Nanobody variants against a Fusobacterium DUF2642 domain-containing protein

Target sequence: MKELLQKLAWKKCHIATVNHKFRDVTILDVADGFVLIETDEKEKVLINLQFVRVVVEAKEDALPPVFVPHDL

Starting nanobody (numbered sequentially along the chain): EVQLVESGGGLVQPGGSLTLSCAASGFSVRYSSGAWYRQAPGKKRELVAGILSGGGTNYMDSVKGRFTISRDNAKNSVYLQMNSLRAEDTAVYYCAAADLRSPDFKMYWGQGTLVTVSS

Folding the sequences together gives this model.
Amino acid sequence: MKELLQKLAWKKCHIATVNHKFRDVTILDVADGFVLIETDEKEKVLINLQFVRVVVEAKEDALPPVFVPHDL
Amino acid sequence: EVQLVESGGGLVQPGGSLTLSCAASGFSVRYSSGAWYRQAPGKKRELVAGILSGGGTNYMDSVKGRFTISRDNAKNSVYLQMNSLRAEDTAVYYCAAADLRSPDFKMYWGQGTLVTVSS
């Protein structure tokens, strides 16, 4: 997980956790078992990697509500 | 006051090389995550390269093998080494950094440096 997330550094992504879904967030860093993201509202969030289920790079040509498939 | 200042841009012929520098003041790049973006006239700003605090890097496909992002903690700077430059690399280049030691992980942008690759 960590090495794959590093390849998405500074890219816009969708992240699904066990209890929350983050749309259109930017991955700023991955360290110490956490991923640091910035939301569209410019909020910084630390997410424990233990709870991350799915990470998908956001595509610029998709409609804004495009999201990680729910059945994952 | 925190600032990021880009330098090293200029006019270069195709196939040439440039080194862009991004000097930080007011925080330490040792504990930062950084990136270079570029914007050509009439185009959207795009990520060129990123570097995480732990040293992990990524690059856009068109610059892989030609560009190298790096960090020099002693000079408190982030660099973009650009080799084998092409006309399509012409753009204003911006550095960005997230200060991981700040309580709110503040993010900063430079004002940009122009790179022109003359064909």

All structures and effects on binding were computed, and none was tested experimentally.

Round 1. Following D104G, the binder was predicted to bind more tightly than the starting design. In CDR3, both Asp104 and Gly104 only grazed target Lys44, so local contacts did not explain the gain. Elsewhere, binder Asn58 gained a hydrogen bond to the target's Lys7 backbone. The variant became the baseline.

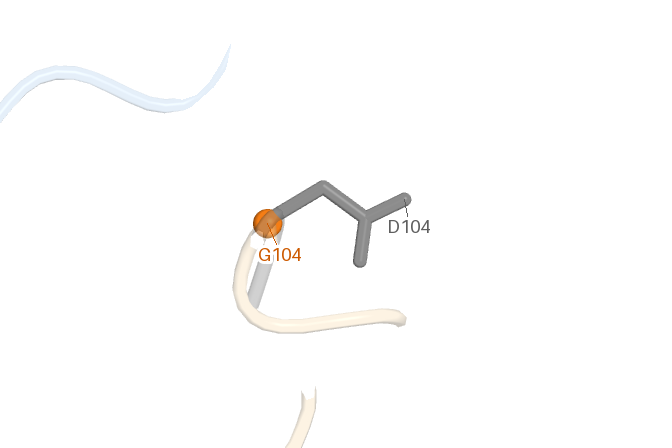
D104G is shown with the old side chain gray and the new orange; target residues, otherwise blue, are too distant to appear. The close-ups each come from a single predicted structure, whose polar contacts are dashed; the description keeps to bonds found in a majority of the models.

Round 2. The N58P/L100F/G104R variant was predicted to be a far weaker binder than the baseline. It could not be placed reliably on the target. Proline could not supply the CDR2 Asn58 hydrogen bonds to the backbone of target Lys7 and Ala9, a possible cause inseparable from the two bulkier CDR3 substitutions.

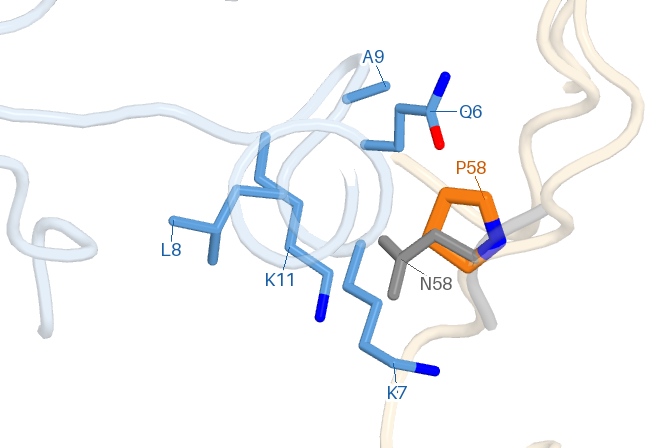
N58P is shown with target Lys7, Ala9 and Lys11.

Round 3. With A98V, the binder outperformed the baseline in the predictions. In CDR3, Ala98 had rested against target Trp10, whereas Val98 also reached Leu28. The branched side chain probably filled this hydrophobic patch better. Binder Asn58 lost its hydrogen bond to target Lys7 but met Lys11, and the binder's Phe105 backbone bonded to target Lys44. A98V was retained.

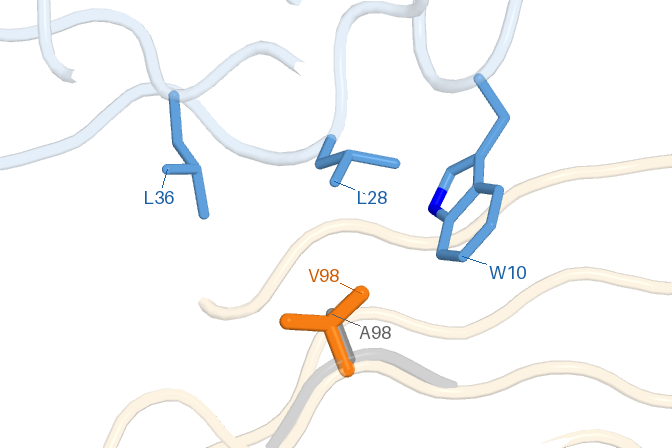
A98V is shown with target Trp10, Leu28 and Leu36.

Round 4. Following T57H, the binder was expected to bind about as tightly as the baseline. Thr57 in CDR2 had brushed target Gln6 and Lys7, and histidine added only a glancing contact with Ala9, suggesting a peripheral position. The mutation was not kept.

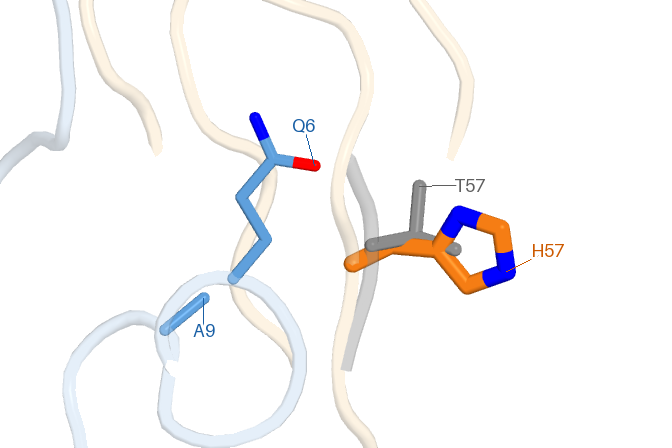
T57H is shown with target Gln6 and Ala9.

Round 5. The L52F/G56A/G104D variant, built from the baseline, was modeled as the stronger binder. In CDR2, Phe52 kept leucine's contacts with target Gln6, Ala9 and Val30 and added Trp10, Ile27, Leu28 and Asp29. Binder Ala56 settled against target Gln6, which glycine had scarcely reached, while the restored Asp104 stayed marginal. The broad aromatic ring plausibly helped, although no mutation was isolated. All three were carried forward.

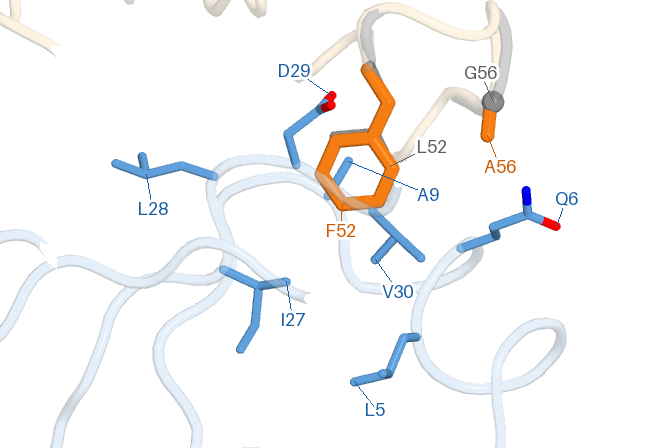
L52F and G56A are shown with target Gln6, Ala9 and Ile27 through Val30.

Round 6. With S33I, the binder fell far below the baseline in predicted binding, and no dependable pose emerged. Ser33 in CDR1 had hydrogen-bonded to target Trp10 and the Leu28 backbone. Isoleucine lacks the hydroxyl and probably crowded this site.

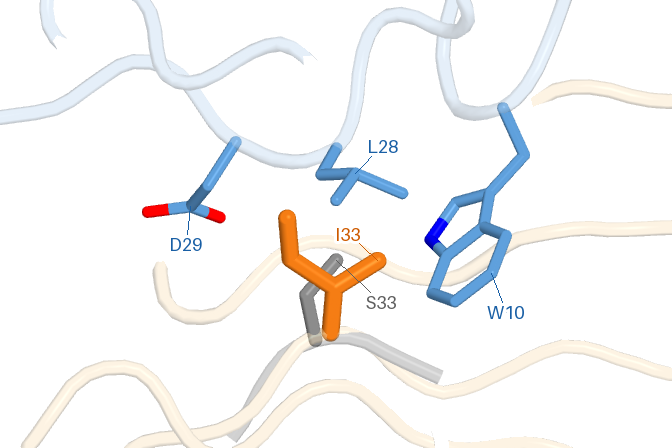
S33I is laid onto the baseline pose beside target Trp10, Leu28 and Asp29.

Round 7. Following A35W, A96I and M107Y, the binder was predicted to bind far less tightly than the baseline. Its placement became uncertain. Ala35 in CDR1 and Ala96 and Met107 in CDR3 had all lain against target Trp10, so enlarging them together may have left no room for its indole ring.

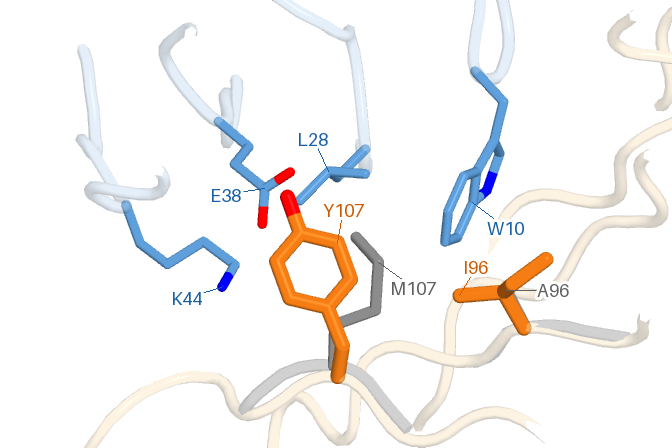
M107Y and A96I are laid onto the baseline pose near target Trp10, Leu28, Glu38 and Lys44.

Round 8. The F52L/F105G/K106E variant was computed to be much weaker toward the target than the baseline. Binder Leu52 reached only target Gln6, Ala9 and Val30. In CDR3, Gly105 kept the backbone hydrogen bond to target Lys44 but lost phenylalanine's packing against Leu36, Lys44 and Leu46; residue 106 remained marginal. Removing two aromatic rings probably cost hydrophobic burial, though their shares were unresolved.

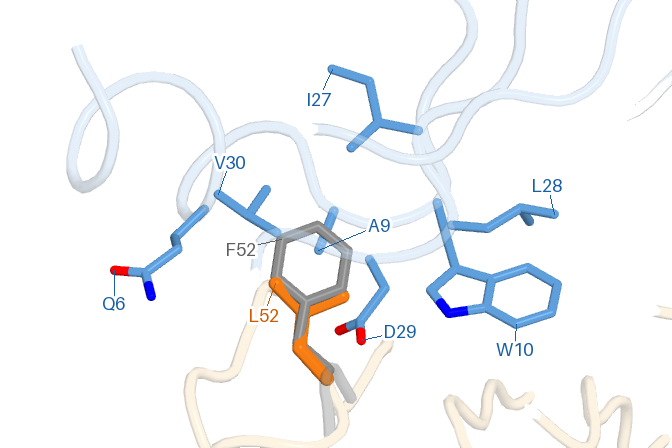
F52L is shown with target Gln6, Ala9, Trp10 and Ile27 through Val30.

Round 9. With S53F, N58I and A97G, the binder greatly underperformed the baseline in the predictions and lacked a reliable pose. In CDR2, Ser53 had hydrogen-bonded to target Asp29, and Asn58 to the target's Ala9 backbone. Nonpolar side chains could not replace those bonds, a likely contributor. Binder Ala97 had only skimmed target Trp10.

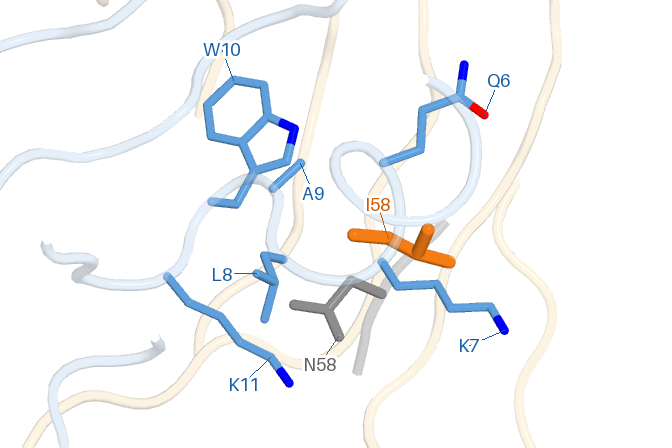
N58I is shown with target Gln6 through Lys11.

Round 10. Following S33M, the binder was expected to bind far more weakly than the baseline. No trustworthy complex was obtained. Flexible methionine fared like branched isoleucine, suggesting that the site beside target Trp10 and Leu28 required serine's small size, its hydrogen bonds, or both.

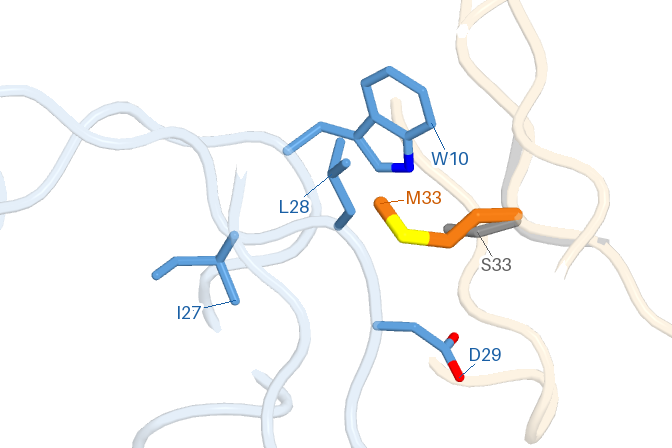
S33M is laid onto the baseline pose beside target Trp10, Ile27, Leu28 and Asp29.

Round 11. The M107Y variant was modeled as a far weaker binder than the baseline. Tyr107 kept methionine's contacts with target Trp10 and Leu28 and added Glu38 and Lys44, while the binder's own framework Lys44 lost its salt bridge to target Glu60. The rigid ring may have fitted poorly beside charged groups, but the contacts did not clearly explain so large a decline.

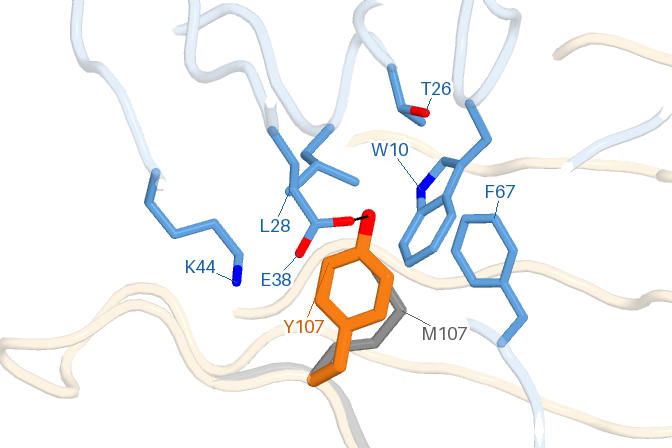
M107Y is shown near target Trp10, Leu28, Glu38 and Lys44, with the baseline binder laid onto the new pose.

Round 12. With A96W, predicted binding dropped far below the baseline, and the binder had no well-defined placement. Ala96 had sat directly against target Trp10, so a tryptophan there probably competed for the space occupied by the target's ring.

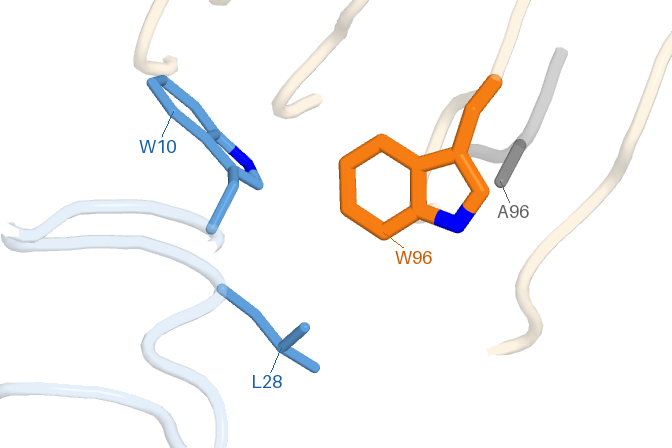
A96W is shown with target Trp10 and Leu28.

Round 13. Following F52M, S53D and L100G, the binder was predicted to hold the target far less tightly than the baseline. Met52 lost the ring's contacts with target Trp10, Ile27 and Leu28. Binder Asp53 replaced hydrogen bonds to target Asp29 with a nearby negative charge, and Gly100 gave up leucine's packing against that same aspartate. Repulsion and reduced packing may both have contributed.

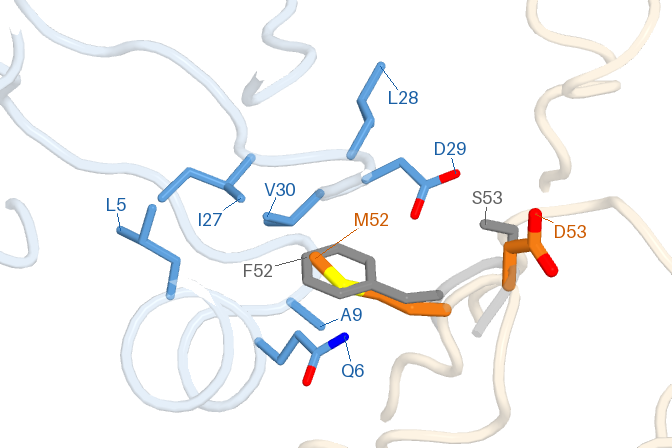
F52M and S53D are shown with target Gln6, Ala9 and Ile27 through Val30.

Round 14. The M107K variant was computed to be neither clearly stronger nor weaker than the baseline. Lys107 stayed against target Trp10 and exchanged the Leu28 contact for a salt bridge with Glu38, while binder Phe105 lost contact with target Leu46. The charge pair plausibly offset the lost packing. Met107 was kept.

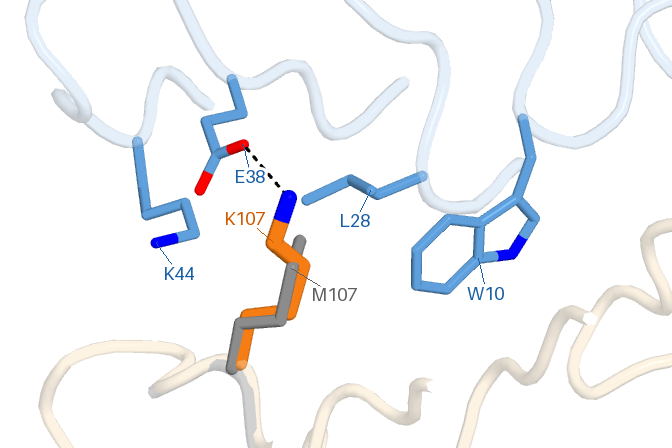
M107K is shown with target Trp10, Leu28, Glu38 and Lys44.

Round 15. With N58S, A97F and F105R, the binder performed much like the baseline in the predictions. Ser58 preserved the hydrogen bond to the target's Ala9 backbone but lost contact with Lys7 and Lys11. Binder Phe97 hardly met target Trp10, and binder Arg105 retained only target Leu36. Target Lys11 gained a hydrogen bond with the binder's Tyr59 backbone but lay near positively charged binder Lys64, and the salt bridge to target Glu60 disappeared. Why these losses were tolerated was unclear. The baseline was unchanged.

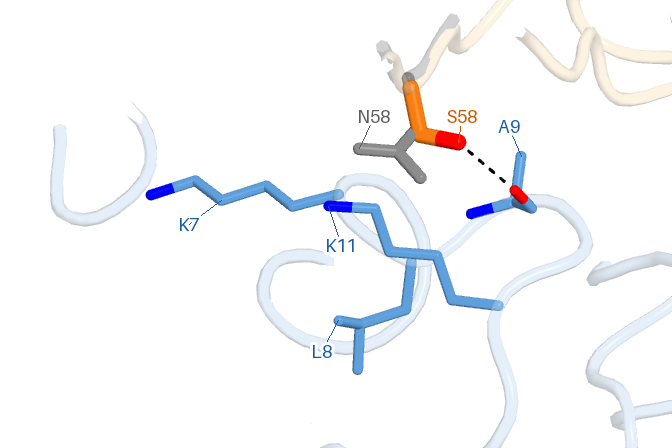
N58S is shown with target Lys7, Leu8, Ala9 and Lys11.

Round 16. Following A35M, G50S and S53R, the binder was expected to bind far less tightly than the baseline, and its pose was unresolved. Binder Ala35 had touched target Trp10, Gly50 in CDR2 had grazed target Ala9 and Trp10, and binder Ser53 had bonded to target Asp29. Although arginine complements aspartate in charge, added bulk at any of these positions may have prevented a close fit.

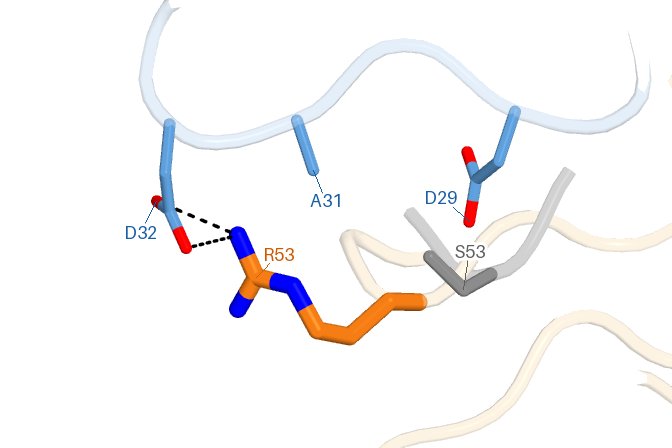
S53R is shown with target Asp29, Ala31 and Asp32.

The best design was that of round 5, which differed from the start by L52F, G56A and A98V. It had a confidently modeled interface and far better predicted binding than the start.

Final sequence: EVQLVESGGGLVQPGGSLTLSCAASGFSVRYSSGAWYRQAPGKKRELVAGIFSGGATNYMDSVKGRFTISRDNAKNSVYLQMNSLRAEDTAVYYCAAVDLRSPDFKMYWGQGTLVTVSS

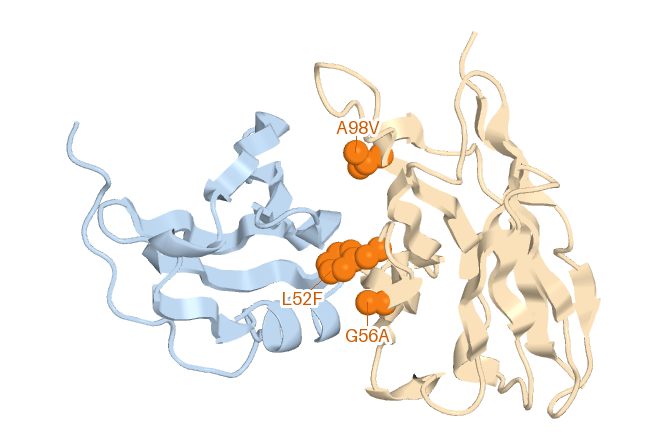
The final complex is shown with the target pale blue, the binder pale orange and side chains differing from the start as orange spheres.

Overall, the predictions favored a binder that enclosed target Trp10, with small residues at binder positions 35 and 96, valine at 98 and a broad aromatic ring at 52. They favored compact hydrogen-bonding side chains around it: Ser33 for target Trp10 and the Leu28 backbone, Ser53 for target Asp29, and asparagine or possibly serine at 58 for the target's Ala9 backbone. Binder position 107 accepted flexible methionine or lysine, while Phe105 covered target Leu36 and Leu46 but was replaceable in one combination. The predictions disfavored larger nonpolar residues at 33, tryptophan at 96 and tyrosine at 107. On the weaker evidence of combined mutations, they also disfavored bulk at 35, bulk or negative charge at 53, and nonpolar residues at 58.